# Nanobody mutations against a DUF3168 protein

The target was a DUF3168 domain-containing protein from Pseudonocardiaceae.

Target sequence: MRTVSEAAQQIETALKTVDKLRLYQLDDDDIDPPGLVLGPPQLTWDGYGPAPTTATFLVFLVVAVDERALERLWQFVGPVAAALDTVQDAVVQSADPGAYPAGSQNLPCYSLSVEVSL

Starting nanobody, numbered sequentially rather than by an antibody scheme: EVQLVESGGGLVQPGGSLRLSCAASGYTGTFDFMGWYRQAPGKGREFVAAIILPDFTFYADSVKGRFTISRDNSKNTVYLQMNSLRAEDTAVYYCAARDYSRDEESYWGQGTQVTVSS

Modelled complex:
Amino acid sequence: MRTVSEAAQQIETALKTVDKLRLYQLDDDDIDPPGLVLGPPQLTWDGYGPAPTTATFLVFLVVAVDERALERLWQFVGPVAAALDTVQDAVVQSADPGAYPAGSQNLPCYSLSVEVSL
Amino acid sequence: EVQLVESGGGLVQPGGSLRLSCAASGYTGTFDFMGWYRQAPGKGREFVAAIILPDFTFYADSVKGRFTISRDNSKNTVYLQMNSLRAEDTAVYYCAARDYSRDEESYWGQGTQVTVSS
């Protein structure tokens, strides 16, 4: 049994191991791509107790806008997923293409959904 | 043989509008990137706008709110609607396209001149 805060710290620690990708905070406006951003999780209660039983984090993998953006996303998505798989009872559910708003700029991204049993 | 041909450039007064088109010929697939770059005299080529699969749009800060990129996938054609033109928008505008699944470099057009002047 772990808290949401403990799970978030474990995710952050894992993400910091990914070579060449800096981990940013959600409210950082000065992202120098490529990089990672950890969003707050969606919490789910699958039982009758007061504590949540599942946390689903969104991890944003962001790259610079140019003609090779999708290629770079595909190069990094595997290593990011592998790092997340090292977290106890964490499962990468999906990676969806998208656009990440970083201050005044919009960056190409994959949004990885990581489900963690608490 | 893939060829990108830009059209729609010209001379316009400040505050005016132009619509650029870029048609791809000799290609039957779908590009994962279609976009526009520009180069003013004595400066490097800079990113303007792009559409990246499936349909996410991206803009340079200097053109956001004034330019709109769109595409017609049935024709492998990308458009750039340029409104509220300023003198600093003066440049040769290049179309670029890429299909990540191919073993080739990105495709580039020959450019179309846009001049914003009184």
């Amino acid at each position: 049994m772990r808290t949401v805060s403990e799970a978030a710290q474990q995710i952050e620690t894992a993400l910091k191991t990914v070579d060449k990708l800096r981990l940013y905070q959600l409210d950082d406006d000065d992202i120098d791509p490529p990089g990672l951003v950890l969003g707050p999780p969606q919490l789910t209660w699958d039982g009758y107790g007061p504590a949540p039983t599942t946390a689903t984090f969104l991890v944003f993998l962001v790259v610079a806008v140019d003609e090779r953006a999708l290629e770079r996303l595909w190069q990094f998505v595997g290593p990011v997923a592998a790092a997340l798989d090292t977290v106890q009872d964490a499962v990468v559910q999906s990676a969806d293409p998208g656009a990440y708003p970083a201050g005044s700029q919009n960056l190409p991204c994959y949004s990885l959904s990581v489900e963690v049993s608490l | 043989e893939v060829q990108l041909v830009e059209s729609g450039g010209g001379l316009v007064q400040p505050g005016g509008s132009l619509r650029l088109s870029c048609a791809a010929s000799g290609y039957t697939g779908t590009f994962d990137f279609m976009g526009w770059y520009r180069q003013a005299p004595g400066k490097g080529r800079e990113f303007v706008a792009a559409i990246i699969l499936p349909d996410f749009t991206f803009y340079a800060d200097s053109v956001k709110g004034r330019f709109t990129i769109s595409r017609d996938n049935s024709k492998n054609t990308v458009y750039l609607q340029m409104n509220s033109l300023r003198a600093e928008d003066t440049a040769v505008y290049y179309c670029a396209a890429r299909d990540y699944s191919r073993d080739e470099e990105s495709y580039w057009g020959q450019g179309t001149q846009v001049t914003v002047s009184s």

All structures and outcomes here were computed predictions, not measurements from an assay.

## CDR1 and CDR3 around the target's acidic stretch

The first step put aspartate in place of the binder's Glu105, a CDR3 residue with no stable target contact. Predicted affinity was essentially unchanged, and the starting sequence remained the working design. The shorter acid found no lasting partner either.

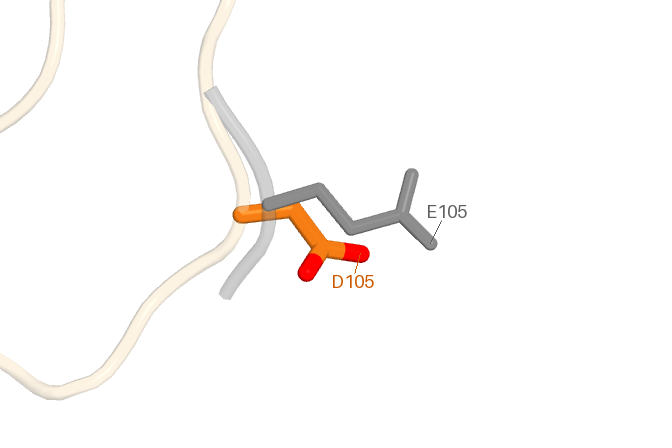
Aspartate (orange) in place of Glu105 (gray), with no target residue (blue in other close-ups) near enough to draw. Only one of the repeated predictions is pictured each time, with dashes for its possible hydrogen bonds; the text follows the consensus of the predictions, so the two can differ.

Next came tyrosine in place of CDR1's Phe33, which lay against the target's loop residues Asp66 and Glu67. Predicted affinity fell sharply, and phenylalanine stayed. The variant could not be placed reliably on the target, perhaps because the added hydroxyl lacked room.

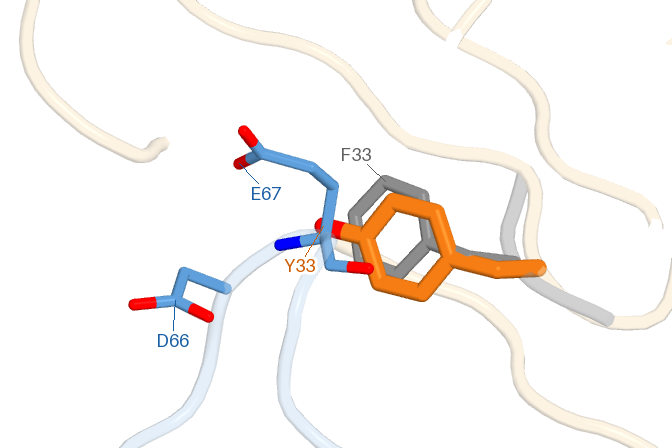
Tyrosine in place of Phe33, beside target Asp66 and Glu67.

Phenylalanine in place of Asp32 was combined with arginine in place of Phe33 and leucine in place of Thr57. In CDR1, Asp32 had touched target Leu70 and Phe33 the acidic loop, while CDR2's Thr57 had no regular partner. The set scored far below the working design and was dropped. No dependable binding mode emerged, although both CDR1 mutations looked chemically complementary to their neighbors.

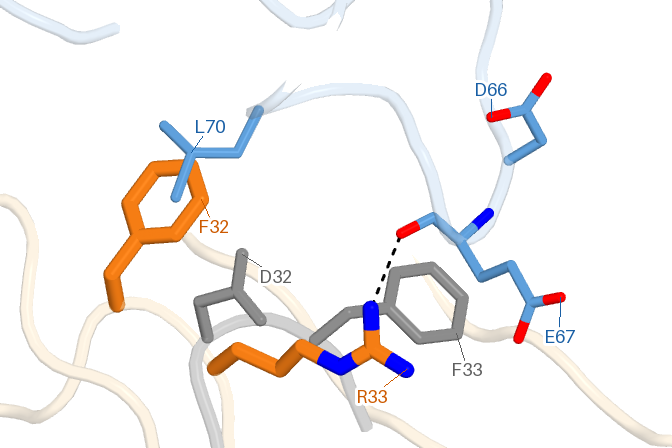
Arginine in place of Phe33 and phenylalanine in place of Asp32, with target Asp66, Glu67 and Leu70.

Another step put tryptophan in place of Phe33, leucine in place of Phe58 and aspartate in place of Tyr100. CDR2's Phe58 had covered target Val65, Ala99, Asn106, Leu107 and Pro108, and CDR3's Tyr100 had met Glu71 and Trp74 on the target helix. The combination was expected to reduce affinity greatly and was discarded. Its placement was uncertain, but crowding at 33, lost packing at 58 or repulsion from Glu71 could have contributed.

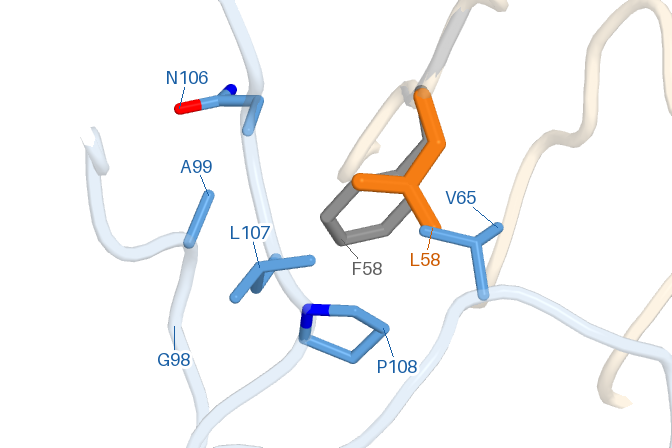
Leucine in place of Phe58, overlaid on the earlier pose, with target residues including Val65, Ala99 and Pro108.

Glutamine in place of Asp32 changed only the binder residue resting on target Leu70. Predicted affinity fell, so aspartate was retained. With no trustworthy model of the complex, the contacts did not explain the loss.

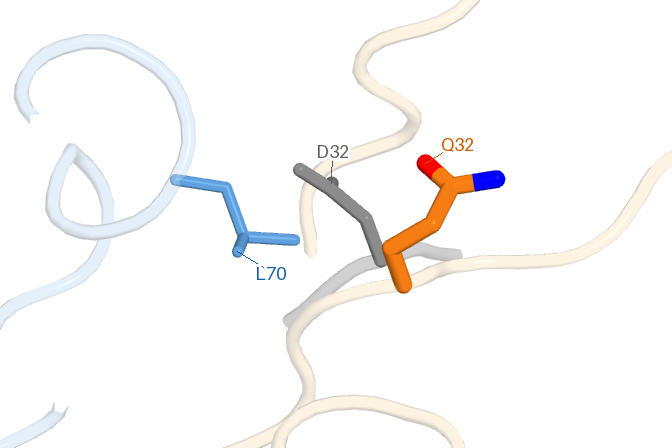
Glutamine in place of Asp32, beside target Leu70.

## CDR2 on the strands and CDR3 on the helix

Leucine went in place of each of CDR2's Pro54, Phe56 and Phe58. Pro54 had touched target Pro97, Phe56 both Pro97 and Gly98, and Phe58 the patch around Pro108. This variant scored far below the working design and was set aside. It had no well-defined pose, possibly because flexible leucines could not reproduce the fit of the rings.

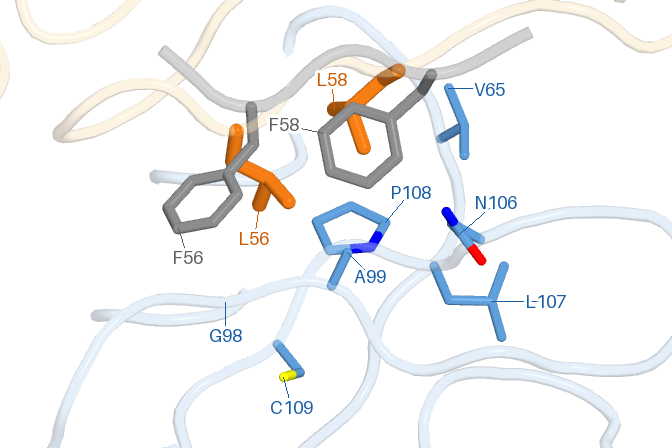
Leucine in place of Phe58 and Phe56, with target residues including Val65, Gly98 and Pro108.

Valine in place of Ile52 came with isoleucine in place of Arg98 and lysine in place of Tyr100. Ile52 had touched target Pro108 and Tyr100 the helix, while Arg98 had formed a salt bridge to target Glu71 and lain against the like-charged Arg68. A steep fall in predicted affinity ruled the set out. The binding geometry was unresolved, though losing the bridge was a plausible cost.

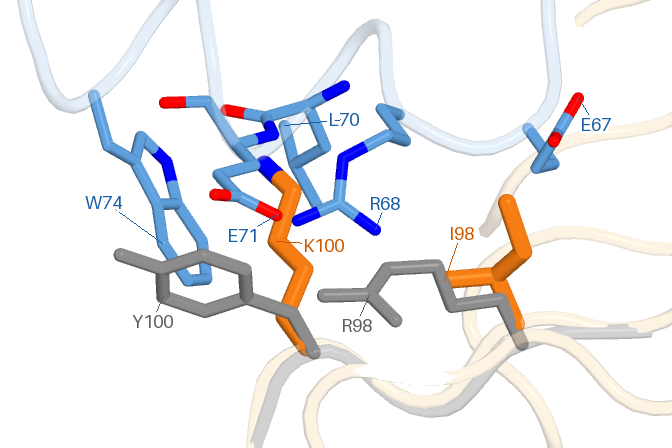
Isoleucine in place of Arg98 and lysine in place of Tyr100, overlaid on the earlier pose, with target residues including Arg68, Glu71 and Trp74.

The next step put threonine in place of Met34, isoleucine in place of Phe56 and serine in place of Tyr100. CDR1's Met34 had made no stable contact, whereas Phe56 had met target Pro97 and Gly98, and Tyr100 Glu71 and Trp74. Predicted affinity rose, and this became the working design. Ile56 kept only Gly98, Ser100 still reached both helix residues, and Thr34 stayed off the target. The two rings appeared dispensable, but the contacts did not explain the gain, and no single mutation could be credited.

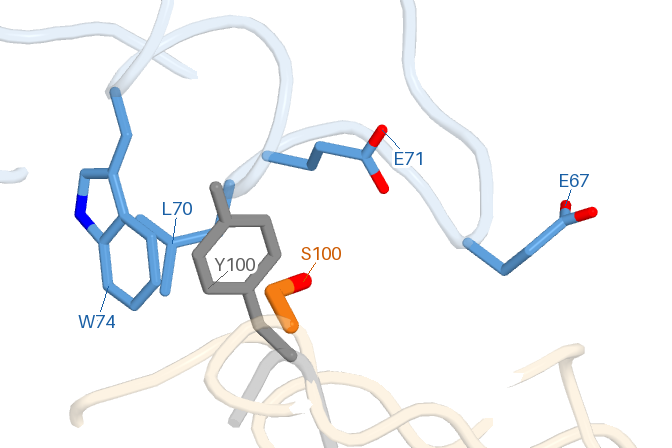
Serine in place of Tyr100, with target Glu67, Leu70, Glu71 and Trp74.

Glycine in place of Ser100 removed the side chain facing target Glu71 and Trp74. It scored below the working design, which kept serine. Gly100 held neither contact, suggesting that at least a small side chain was needed to reach the helix, or that glycine loosened CDR3.

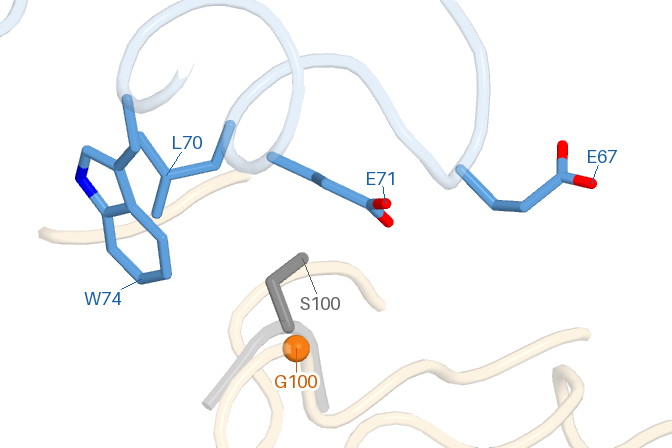
Glycine in place of Ser100, with target Glu67, Leu70, Glu71 and Trp74.

## The acidic loop and its nonpolar neighbors

Lysine in place of Phe33 was tried with tyrosine in place of Arg98 and valine in place of Ser106. Phe33 had rested on the acidic loop, Arg98 had met target Glu67 and Arg68 while bridging to Glu71, and CDR3's Ser106 had grazed Glu67. Predicted affinity fell heavily, and none was kept. No reliable pose remained, plausibly because both the ring and the salt bridge were gone.

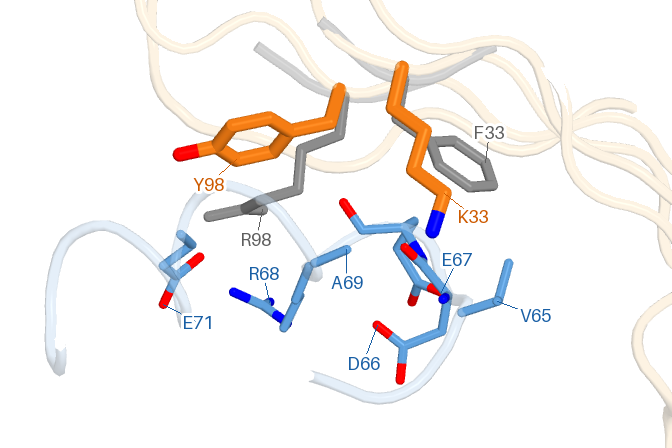
Tyrosine in place of Arg98 and lysine in place of Phe33, overlaid on the earlier pose, with target residues including Asp66, Glu67, Arg68 and Glu71.

Glutamate went in place of CDR2's Ile52, which by then only brushed target Asp66, Ala69 and Pro108. This mutation was expected to reduce affinity severely and was rejected. The complex was poorly defined, but a carboxylate here would probably face repulsion from Asp66 and lose hydration among nonpolar neighbors.

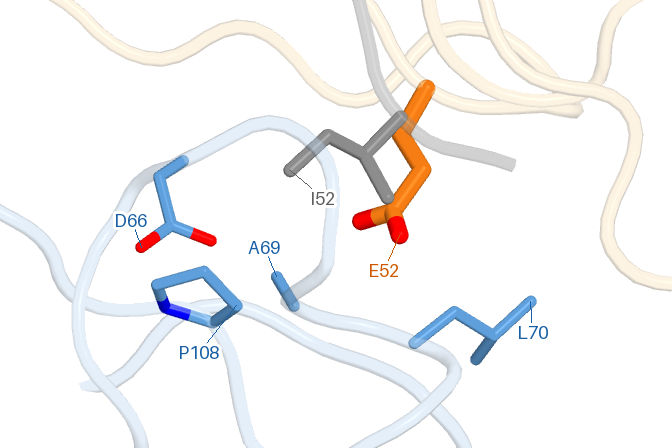
Glutamate in place of Ile52, overlaid on the earlier pose, with target Asp66, Ala69, Leu70 and Pro108.

CDR2 then received lysine in place of Leu53, proline in place of Ile56 and histidine in place of Phe58. Leu53 had skimmed target Pro97, Ile56 had touched Gly98, and Phe58 had covered its broad patch. The variant scored far below the working design and went no further. It lacked a convincing pose; added polarity or proline's backbone constraint may have spoiled the largely nonpolar fit.

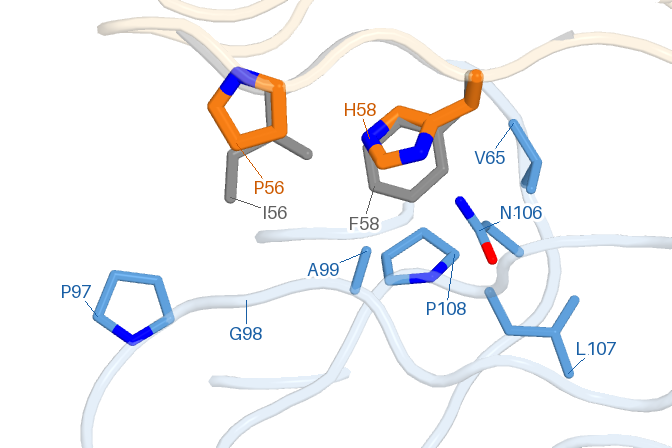
Histidine in place of Phe58 and proline in place of Ile56, overlaid on the earlier pose, with target residues including Val65, Gly98 and Pro108.

Histidine in place of Phe33, lysine in place of Arg98 and threonine in place of Ser100 altered the binder's partners for the acidic loop, Glu71 and Trp74. Predicted affinity dropped sharply, leaving the working design unchanged. Placement was again uncertain, and broadly similar chemistry was apparently not enough at one or more of these sites.

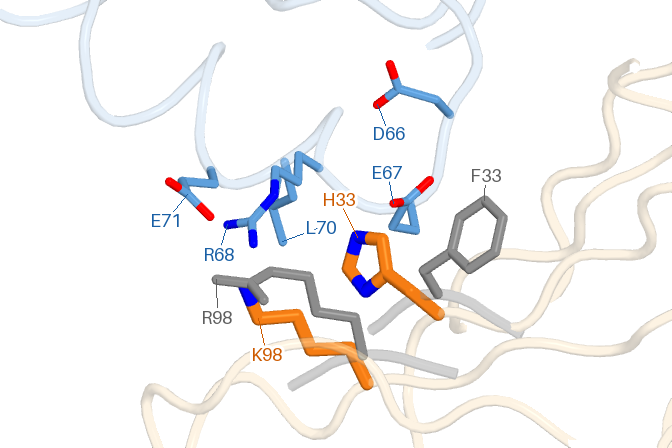
Histidine in place of Phe33 and lysine in place of Arg98, overlaid on the earlier pose, with target residues including Asp66, Glu67 and Glu71.

Histidine in place of Phe33, against target Asp66 and Glu67, was then tested alone. It too scored far below the working design and was dropped. This mutation sufficed to leave the pose unresolved, so the previous step said little about Lys98 or Thr100. Together with the tyrosine result, it suggested a site suited to phenylalanine's shape and wholly nonpolar ring.

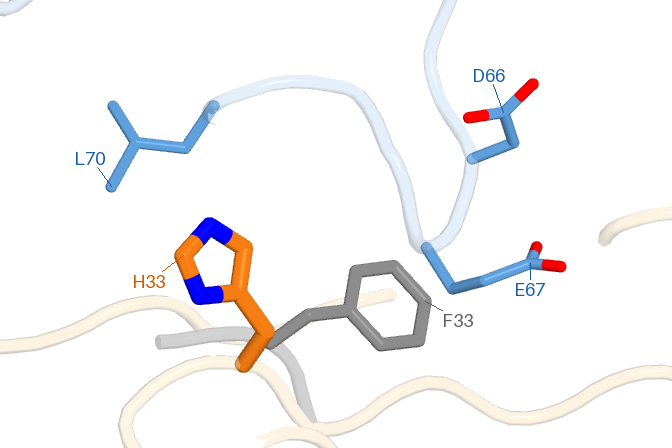
Histidine in place of Phe33, overlaid on the earlier pose, with target Asp66, Glu67 and Leu70.

## CDR2 and CDR3 around the target helix

Phenylalanine went in place of CDR2's Leu53, which had only a glancing contact with target Pro97. The mutation was expected to enhance affinity and entered the working design. Phe53 lay against Leu70 and Leu73 of the target helix and Pro97 and Pro108 of the strands. The larger ring probably filled a hydrophobic space that leucine had left open.

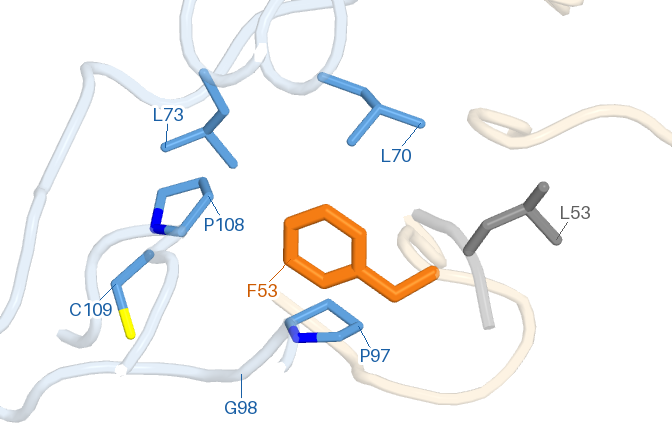
Phenylalanine in place of Leu53, with target residues including Leu70, Leu73, Pro97 and Pro108.

Isoleucine in place of CDR1's Thr30 accompanied aspartate in place of Glu105 and threonine in place of Ser106. Of the old residues, only Ser106 had reached the target, lightly, at Glu67. Predicted affinity rose, and all three were carried forward. Asp105 formed a salt bridge with target Arg68, Thr106 sat more fully against Glu67, and Ile30 made no stable contact. The CDR3 contacts may have helped, but Asp105 alone had been neutral in the starting design, so the credit belonged to the set.

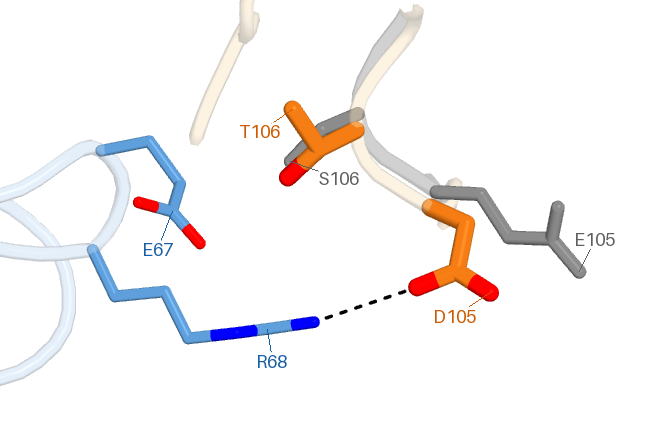
Threonine in place of Ser106 and aspartate in place of Glu105, with target Glu67 and Arg68.

Leucine in place of Phe53 was combined with tyrosine in place of Ser100 and aspartate in place of Thr106. Phe53 had spanned helix and strands, Ser100 now touched target Leu70 and Trp74, and Thr106 met Glu67. Predicted affinity fell steeply, and the set was discarded. No clear pose was obtained. Leu53 and Tyr100 had been tolerated at the start, which made repulsion between Asp106 and Glu67 a suspect, though losing the Phe53 packing probably also mattered.

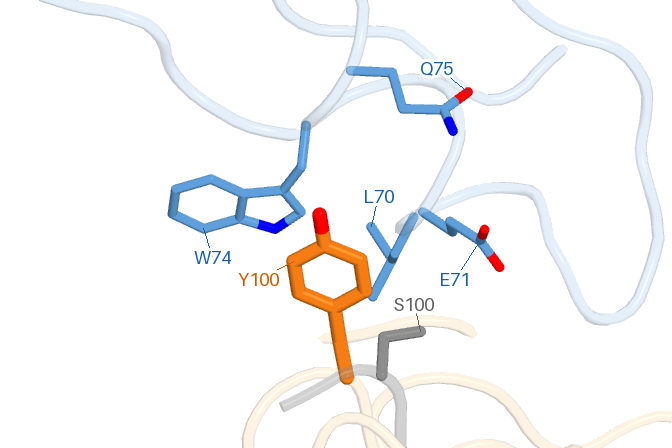
Tyrosine in place of Ser100, with target Leu70, Glu71, Trp74 and Gln75.

## The whole interface

The best design carried Ile30, Thr34, Phe53, Ile56, Ser100, Asp105 and Thr106. It scored far above the starting nanobody, and its interface was predicted with confidence.

Final sequence: EVQLVESGGGLVQPGGSLRLSCAASGYTGIFDFTGWYRQAPGKGREFVAAIIFPDITFYADSVKGRFTISRDNSKNTVYLQMNSLRAEDTAVYYCAARDSSRDEDTYWGQGTQVTVSS

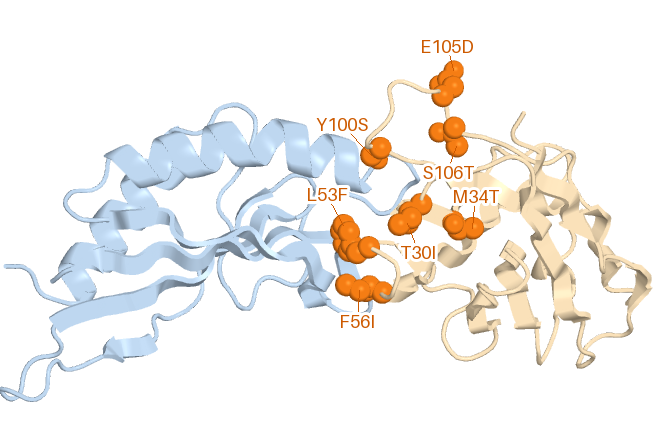
The final complex, with the target pale blue, the binder pale orange and side chains that differ from the start as orange spheres.

The predictions favored a nonpolar core of binder phenylalanines: Phe33 against target Asp66 and Glu67, Phe53 between the helix and strands, and Phe58 on the patch around Val65 and Pro108. Single mutations supported the first two, whereas Phe58 was only changed in combinations.

Around that core, the favored design paired binder Arg98 with target Glu71 and binder Asp105 with target Arg68, although neither bridge's contribution was isolated. Small side chains served at binder Asp32, Ser100 and Thr106, and isoleucine sufficed at 56. In the unmutated framework, Phe47 touched target Val65, while hydrogen bonds joined Tyr37 to target Glu67, and Asp61 and Lys64 to target Ser104.

The predictions disfavored polar rings at binder position 33, glutamate at 52, glutamine at 32 and glycine at 100. Less directly, they argued against an acid at 106 and against replacing Phe58 or Arg98.